The surface that this binder covers is a mostly greasy patch on a bacterial sulfurtransferase of the TusA family, made of a short loop and the helix that follows it, with a tryptophan and an asparagine from a second helix at its edge. Positive lysines sit among the nonpolar side chains, so both greasy and charged partners had something to meet. The binder was a minibinder of 88 residues that laid two helices and the loop between them across the patch. Everything said here about structure and binding was computed; none of it was measured in a laboratory.

Target sequence: MDVKEDHLLDARGLKCPMPSVKTALALEQLESGGIVKVIIDDPVSRNDLPQWVKGNGHHVLGIEEKDDCVEVYVKKGGG
Starting binder sequence: SYVEQQYEFLDLVDKLSPKTALELGRAHMRSVLRYKRELLAARGLSDHDDSAMKEIMKIDVNDPNMKKKIKRIVRKEIDEVDAIARAQ

Structure prediction before any mutation:
Amino acid sequence: MDVKEDHLLDARGLKCPMPSVKTALALEQLESGGIVKVIIDDPVSRNDLPQWVKGNGHHVLGIEEKDDCVEVYVKKGGG
Amino acid sequence: SYVEQQYEFLDLVDKLSPKTALELGRAHMRSVLRYKRELLAARGLSDHDDSAMKEIMKIDVNDPNMKKKIKRIVRKEIDEVDAIARAQ
């Protein structure tokens, strides 16, 4: 993706829902429109993290599949 | 380990907004119960008890004790899973 994140959250090794918990905390430190790149390798979190993001008024800008992980780009919504 | 991460959740709940804490507490409970079922299934066992999930689903987000209730319910289930994982 050609998106420049404001914060990188490496959540590899974390199991659901810990990637979502850490993402929520990271988003609290950003202004609306801020972007967190979240790196996950937990199969359950691949579905749960985007669902949490969308359900909480944030946006999934994109998901990039890598060899051994997934990179999720999350944009903080207006509230 | 999985169990250590789930105990970490208990330390983070207080940092979350009430809405987020409840939503992720429920997601946490689903994750723990799924893991518990996988552990039991590997041993040819099953568990149909959904009382912990019913209890956390009843929590009112406006309850001033909601985070305390989340932590109590979740911790009890993590303790049970930990015991199962250690019993080989």
């Amino acid at each position: 993706m050609d998106v420049k994140e404001d914060h990188l959250l490496d959540a590899r090794g974390l199991k659901c829902p810990m990637p979502s918990v850490k993402t929520a905390l990271a988003l609290e430190q950003l202004e609306s429109g801020g972007i967190v790149k979240v790196i996950i390798d937990d199969p359950v979190s691949r579905n749960d993290l985007p669902q949490w993001v969308k359900g909480n008024g944030h946006h999934v800008l994109g998901i990039e599949e890598k060899d051994d992980c997934v990179e999720v780009y999350v944009k903080k919504g207006g509230g | 380990s999985y169990v250590e991460q789930q105990y970490e959740f208990l330390d983070l709940v207080d940092k979350l907004s009430p809405k987020t804490a409840l939503e992720l507490g429920r997601a946490h409970m689903r994750s723990v119960l799924r893991y518990k079922r996988e552990l039991l299934a590997a041993r040819g066992l099953s568990d149909h008890d959904d009382s912990a999930m019913k209890e956390i689903m009843k929590i009112d987000v406006n309850d001033p004790n909601m985070k305390k209730k989340i932590k109590r319910i979740v911790r009890k289930e993590i303790d049970e899973v930990d015991a199962i994982a250690r019993a080989q």

On the target, the loop ran through Gly13, Leu14, Lys15, Cys16 and Pro17, the main helix offered Met18, Ser20, Val21, Lys22, Ala24, Leu25 and Glu28, and Trp52 and Asn56 stood at the edge. On the binder, helix 1 supplied Tyr2, Gln5, Glu8, Phe9 and Leu12, the loop supplied Leu16, and helix 2 supplied Lys19 through Ser31. The starting design was the first running best.

The first variant carried two mutations in helix 2, E23Q and L24F. Glu23 had hydrogen-bonded to the target's Asn56, and Leu24 had packed against Ser20, Val21 and Trp52. So here's the deal with the E23Q, L24F variant: it was predicted to bind the target about the same. Gln23 turned to Trp52, and Phe24 kept its predecessor's contacts and added the target's Ala24. Elsewhere, hydrogen bonds from Lys19 and Ser31 disappeared, so gains and losses may have cancelled. The starting design remained the running best.

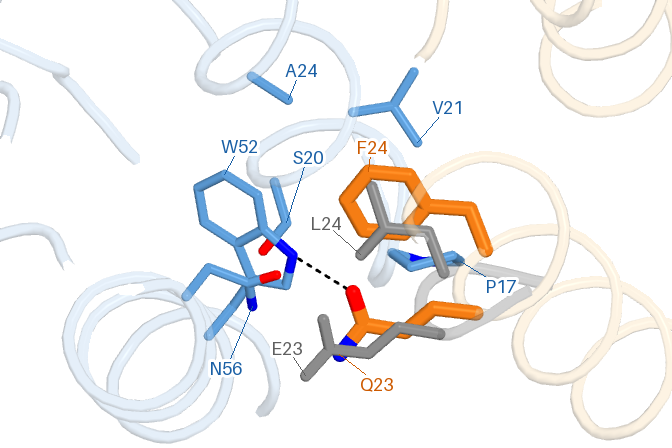
L24F and E23Q beside the target's Pro17, Ser20, Val21, Ala24, Trp52 and Asn56, with the old side chains in gray, the new ones in orange and the target's residues in blue. The close-ups each come from a single predicted structure, whose polar contacts are dashed; only those that persist from model to model count as bonds in the text.

Next came T20D with L24F, again on the starting design. Thr20 had packed on the target's Trp52, and Leu24 had its contacts as before. Shown here is this binder carrying T20D and L24F, which was predicted to outperform the running best in binding the target. Phe24 again reached Ala24, while Asp20 sat near Glu28, a like charge that looks unhelpful. The contacts don't explain the gain, and the two mutations can't be separated. Both were carried forward.

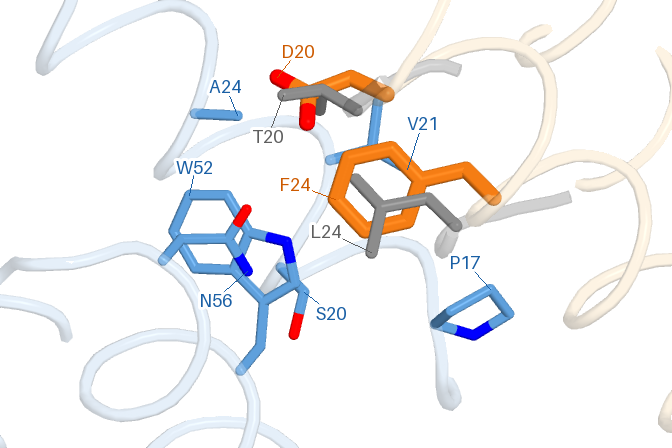
L24F and T20D beside the target's Pro17, Ser20, Val21, Ala24, Trp52 and Asn56.

The following variant changed helix 1, with Q5E and F9W. The side chain of Gln5 had hydrogen-bonded to the backbone of Gly13 and Lys15 and packed on Leu14; Phe9 had packed on Val21. Flag on Q5E and F9W: possible affinity loss, and a large one by prediction. Glu5 kept the bond to Lys15 but not the one to Gly13, and Trp9 touched Met18 as well as Val21. With so much contact retained, the model gave no clear reason, and either mutation could be to blame. The running best stood.

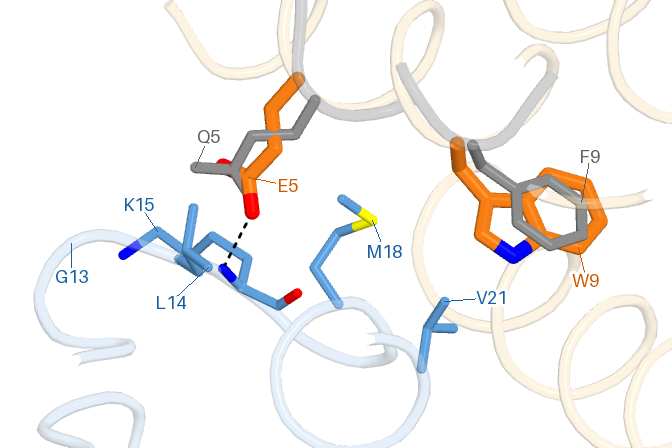
Q5E and F9W beside the target's Gly13, Leu14, Lys15, Met18 and Val21.

F24W then tested position 24 alone. Phe24 had packed against the target's Ser20, Val21, Ala24 and Trp52, and tryptophan is a larger aromatic. The F24W variant's predicted binding to the target fell far below that of the running best. Trp24 held all four contacts and added Pro17, but Ala27 lost its own contact with Pro17 and Lys19 its bond to Asn56. Perhaps the bulkier ring crowded its neighbors. Phe24 stayed.

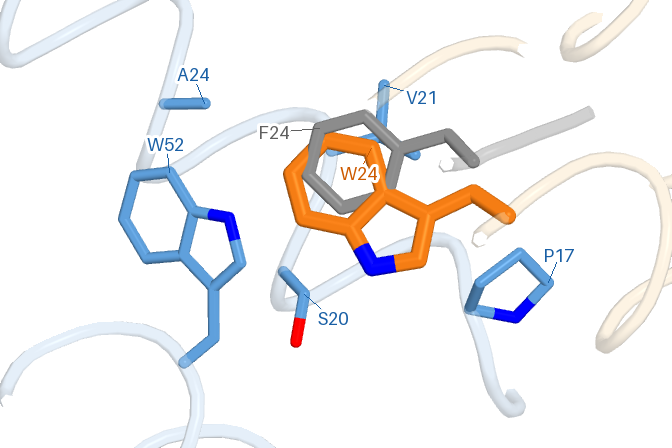
F24W beside the target's Pro17, Ser20, Val21, Ala24 and Trp52.

Position 24 changed again in a variant with E23L and F24Y. Glu23 now made only slight contact with Trp52 and Asn56, while Phe24 was packed as before. Here's what E23L and F24Y did to this binder: they lowered predicted affinity by a wide margin. Leu23 grazed only Trp52. Tyr24 gained a hydrogen bond to Trp52 and touched Pro17, but lost the target's Ala24. Tyrosine's polar hydroxyl may suit this greasy spot poorly, though Leu23 could share the blame. Neither mutation was kept.

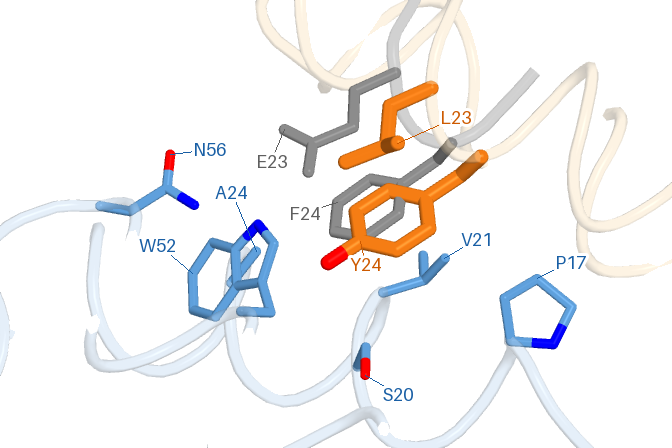
F24Y and E23L beside the target's Pro17, Ser20, Val21, Ala24, Trp52 and Asn56.

Attention moved to where the loop meets helix 2, with L16M and K19V. Leu16 had packed on the target's Leu25, and Lys19 had hydrogen-bonded to Asn56. Binding verdict, L16M and K19V in the binder: much worsened, according to the prediction. Met16 touched Val21 instead of Leu25, Val19 found no lasting partner, and Phe9 lost Val21. The missing grip on Leu25 may have mattered, but the pair can't be untangled. The running best was unchanged.

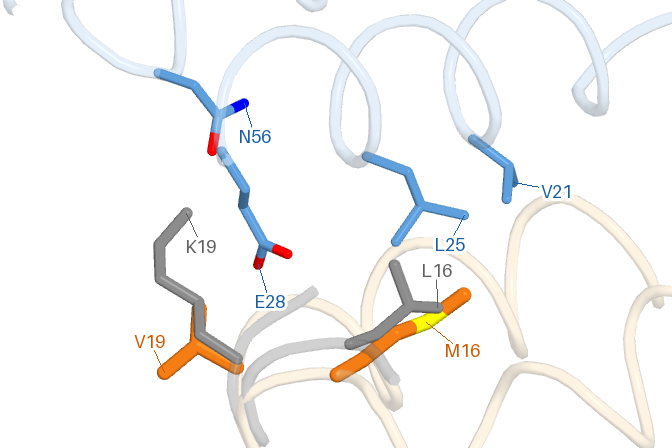
L16M and K19V beside the target's Val21, Leu25, Glu28 and Asn56.

H28L came alone. His28, in helix 2, had packed on Pro17 and Met18 of the target. So here's the deal with the H28L variant: it was predicted to bind the target better. Leu28 kept Pro17 and gave up Met18, which Phe9 now touched. Leu12 regained Val21, and Asp20 hydrogen-bonded to Trp52 instead of sitting close to Glu28. A nonpolar leucine probably suits Pro17 better than the more polar histidine. H28L joined the running best.

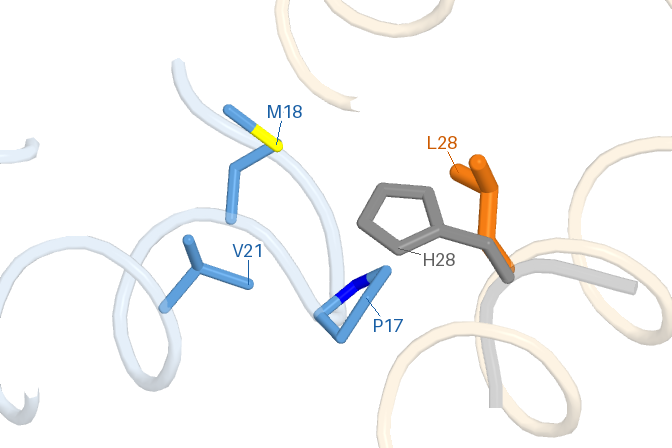
H28L beside the target's Pro17, Met18 and Val21.

The next variant paired E23Q with G25A. Glu23 touched Trp52 and Asn56 only lightly, and Gly25 had no steady contact with the target. Shown here is this binder carrying E23Q and G25A, which was predicted to match the running best in binding the target. Gln23 kept the same light touch, and Ala25 still met nothing. Lys19 lost Asn56 and Asp20 lost Trp52, yet the prediction held level. Positions with so little contact probably had little to lose. Neither mutation was adopted.

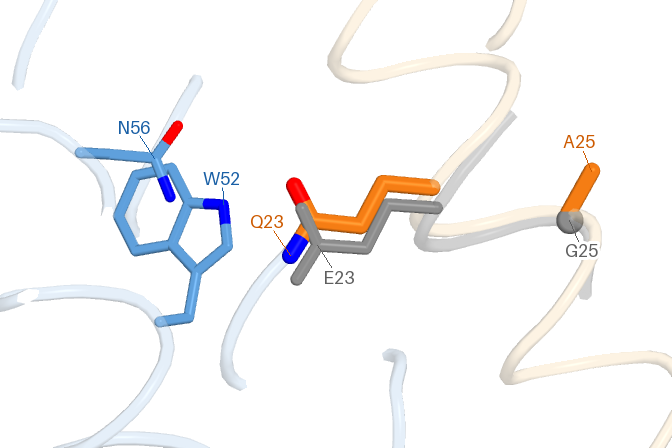
E23Q and G25A beside the target's Trp52 and Asn56.

E23Q was then tried by itself, replacing the same lightly placed glutamate. Flag on E23Q: possible no-op for affinity, by prediction. Gln23 brushed Trp52 and Asn56 much as Glu23 had, while Lys19 lost its bond to Asn56 and Phe24 its contact with Pro17. Removing a charge from a side chain at the edge of the interface seems to have cost little. The running best kept Glu23.

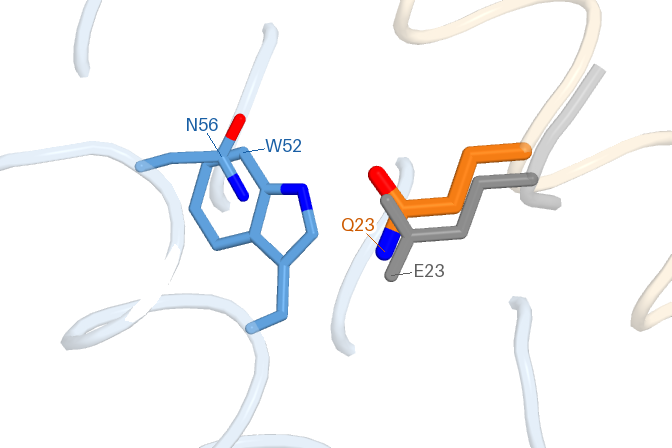
E23Q beside the target's Trp52 and Asn56.

Two distant positions changed next, with Y2I and L28Y. Tyr2, near the start of helix 1, had packed on the target's Lys15, and Leu28 on Pro17. The Y2I, L28Y variant's predicted binding to the target underperformed that of the running best. Ile2 found no steady partner. Tyr28 held Pro17 and added Met18, but Asp20 left Trp52 and returned to the neighborhood of Glu28. The lost contact with Lys15 is one plausible cause among several. Both mutations were dropped.

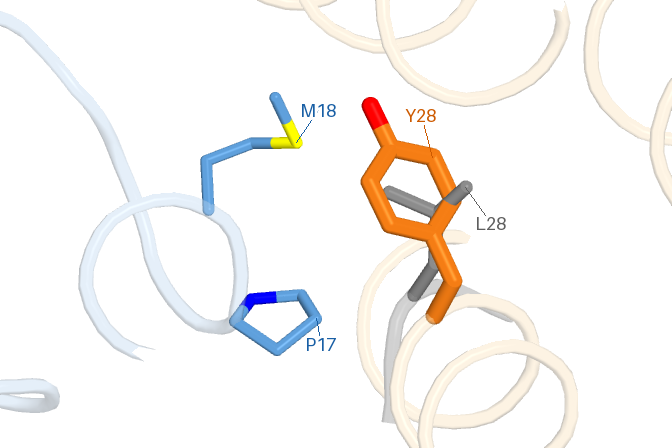
L28Y beside the target's Pro17 and Met18.

Position 2 returned in a variant with Y2Q and E23Q. Tyr2 still packed on Lys15, and Glu23 still touched Trp52 and Asn56 lightly. Here's what Y2Q and E23Q did to this binder: they raised its predicted affinity. Gln2 kept the contact with Lys15, Gln23 kept its light touch, and Ser31 regained a hydrogen bond to the backbone of Cys16, while Lys19 lost Asn56. Since E23Q alone had been neutral, Y2Q is the likelier source of the gain, though the pair may have acted together. Both were carried forward.

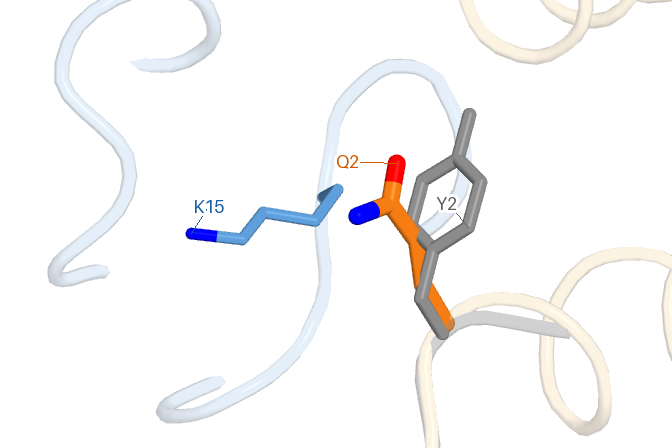
Y2Q beside the target's Lys15.

L16N then isolated position 16. Leu16 had packed on Val21 and Leu25 of the target. Binding verdict, L16N in the binder: far worse, as predicted by the model. Asn16 lost both partners and only grazed Pro17. A polar amide is probably a poor replacement for leucine against two greasy side chains. Leu16 stayed.

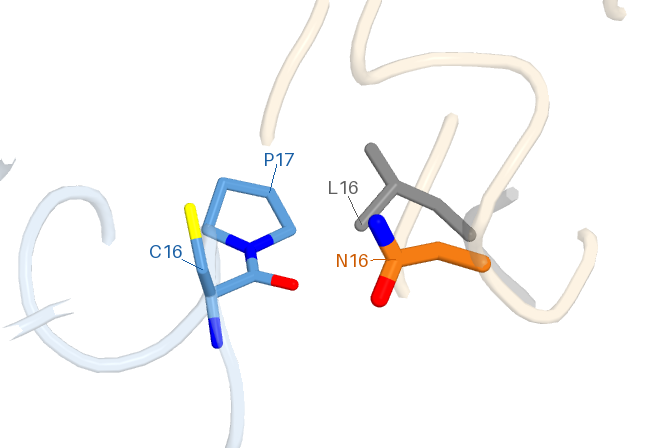
L16N beside the target's Cys16 and Pro17, with the old binder laid onto the new pose.

E8W and D20H came together. Glu8 had packed on Met18 and formed a salt bridge with the target's Lys22; Asp20 had hydrogen-bonded to Trp52 and packed on it. So here's the deal with the E8W, D20H variant: it was predicted to bind the target worse. Trp8 packed on Leu14, Met18 and Lys22, and His20 bonded to Asn56 instead. Tryptophan's extra contact may not have repaid the lost charge pairing, but His20 clouds the reading. The running best was retained.

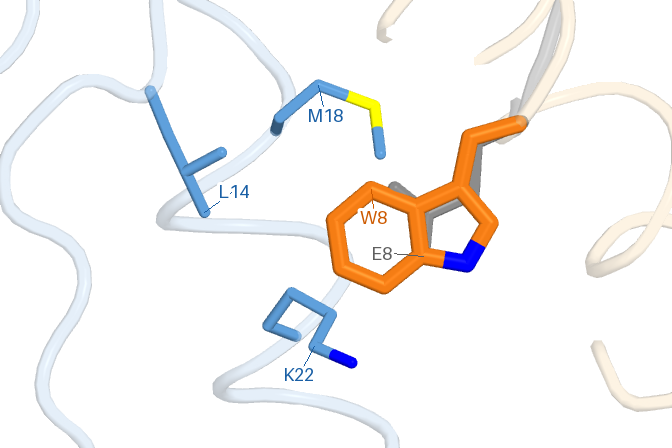
E8W beside the target's Leu14, Met18 and Lys22.

Another variant joined L16G to Q23M. Leu16 packed on Val21 and Leu25, and Gln23 lightly met Trp52 and Asn56. Shown here is this binder carrying L16G and Q23M, which was predicted to underperform the running best by far in binding the target. The model placed the binder too uncertainly for any new contacts to be read. Glycine has no side chain to fill leucine's place, which may be the reason, though Met23 was not tested alone. Neither change was kept.

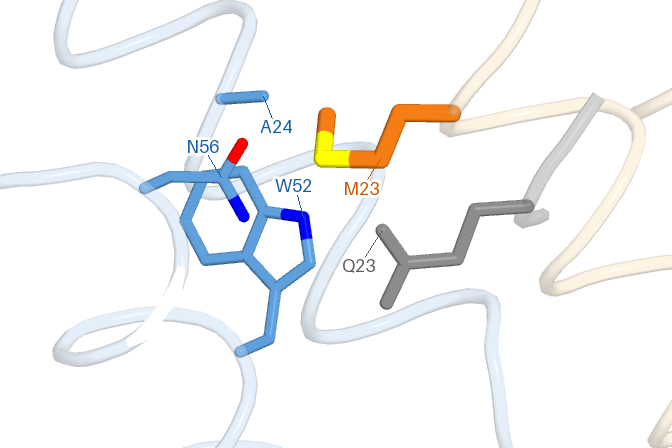
Q23M beside the target's Ala24, Trp52 and Asn56.

Helix 1 was changed again with Q5R and L12A. Gln5 bonded to the backbone of Gly13 and Lys15 and packed on Leu14; Leu12 packed on Val21 and Leu25. Flag on Q5R and L12A: possible affinity loss, by prediction. Arg5 kept only Leu14 and came near the target's Lys22, a like charge, while the small Ala12 merely grazed its old partners. Repulsion and lost greasy contact are both plausible, and the pair doesn't say which counted more. The running best held.

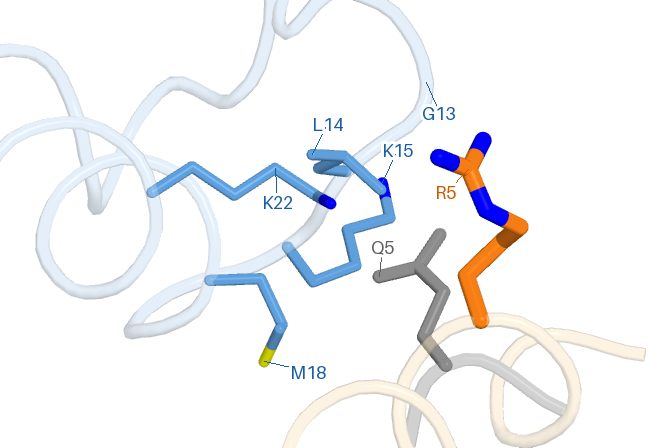
Q5R beside the target's Gly13, Leu14, Lys15, Met18 and Lys22.

L16E and F24I struck two greasy contacts at once: Leu16 on Val21 and Leu25, and Phe24 on Pro17, Ser20, Val21, Ala24 and Trp52. The L16E, F24I variant's predicted binding to the target was far weaker than the running best's. No trustworthy placement emerged, so the new contacts are unknown. A charged glutamate in leucine's greasy setting is a likely problem, with Ile24 a possible second. Both were discarded.

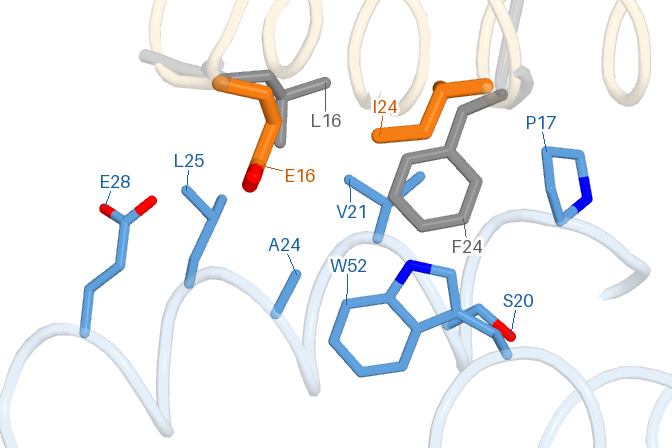
F24I and L16E beside the target's Pro17, Ser20, Val21, Ala24, Leu25, Glu28 and Trp52, with the variant laid onto the earlier design's pose.

Q5S and F9M changed a polar and an aromatic contact together. Gln5 had its backbone bonds and Leu14, and Phe9 packed on Met18 and Val21. Here's what Q5S and F9M did to this binder: they lowered predicted affinity sharply. Again the modelled pose was too unsure to read. Serine is shorter than glutamine and may not reach the same partners, but Met9 could equally be responsible. The running best was left as it was.

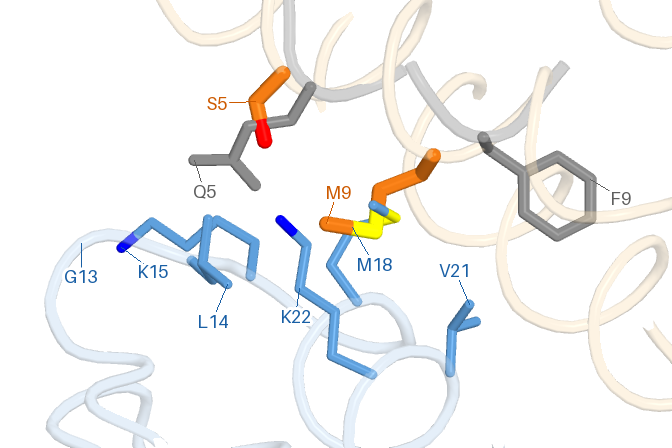
Q5S and F9M beside the target's Gly13, Leu14, Lys15, Met18, Val21 and Lys22, with the variant laid onto the earlier design's pose.

The overall best was therefore the binder with Y2Q, T20D, E23Q, L24F and H28L, predicted to bind far better than the starting design.

Final binder sequence: SQVEQQYEFLDLVDKLSPKDALQFGRALMRSVLRYKRELLAARGLSDHDDSAMKEIMKIDVNDPNMKKKIKRIVRKEIDEVDAIARAQ

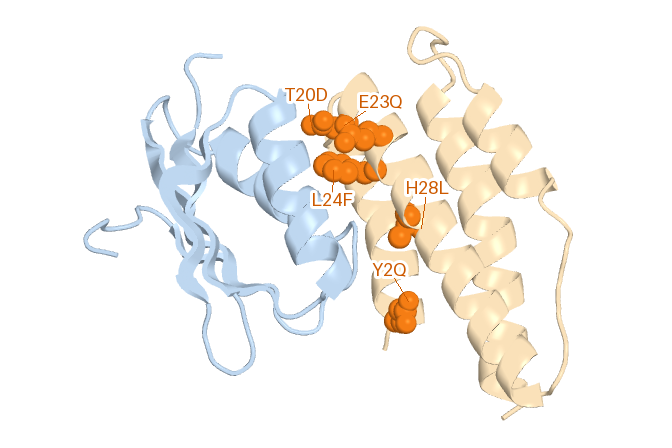
The whole final complex, with the target in pale blue, the binder in pale orange and the side chains that differ from the start as orange spheres.

What does this target want from a binder? The predictions favored a greasy core. Phenylalanine suited position 24, against Pro17, Ser20, Val21, Ala24 and Trp52: tryptophan alone did far worse, and tyrosine and isoleucine failed in company with other mutations. Leucine suited position 16, against Val21 and Leu25: asparagine alone did far worse, and methionine, glycine and glutamate fared no better in pairs. Leucine at 12 and phenylalanine at 9 also looked worth keeping, but their replacements were never tested alone. At 28, leucine beat histidine against Pro17.

Around that core, the predictions favored matched polar groups. Glutamine at 5 reached the loop's backbone, and every replacement came with a loss, always beside a second mutation. Glutamate at 8 paired with Lys22, glutamine at 2 rested on Lys15, and aspartate at 20 ended up bonded to Trp52, though none of these was isolated. Position 23 accepted glutamine without penalty, and the bond from Lys19 to Asn56 seemed dispensable, since a better variant lost it. The things to avoid, by these predictions, were polar or missing side chains at 16, a bulkier ring at 24 and, more tentatively, positive charge near Lys22. More contacts did not always mean a better prediction.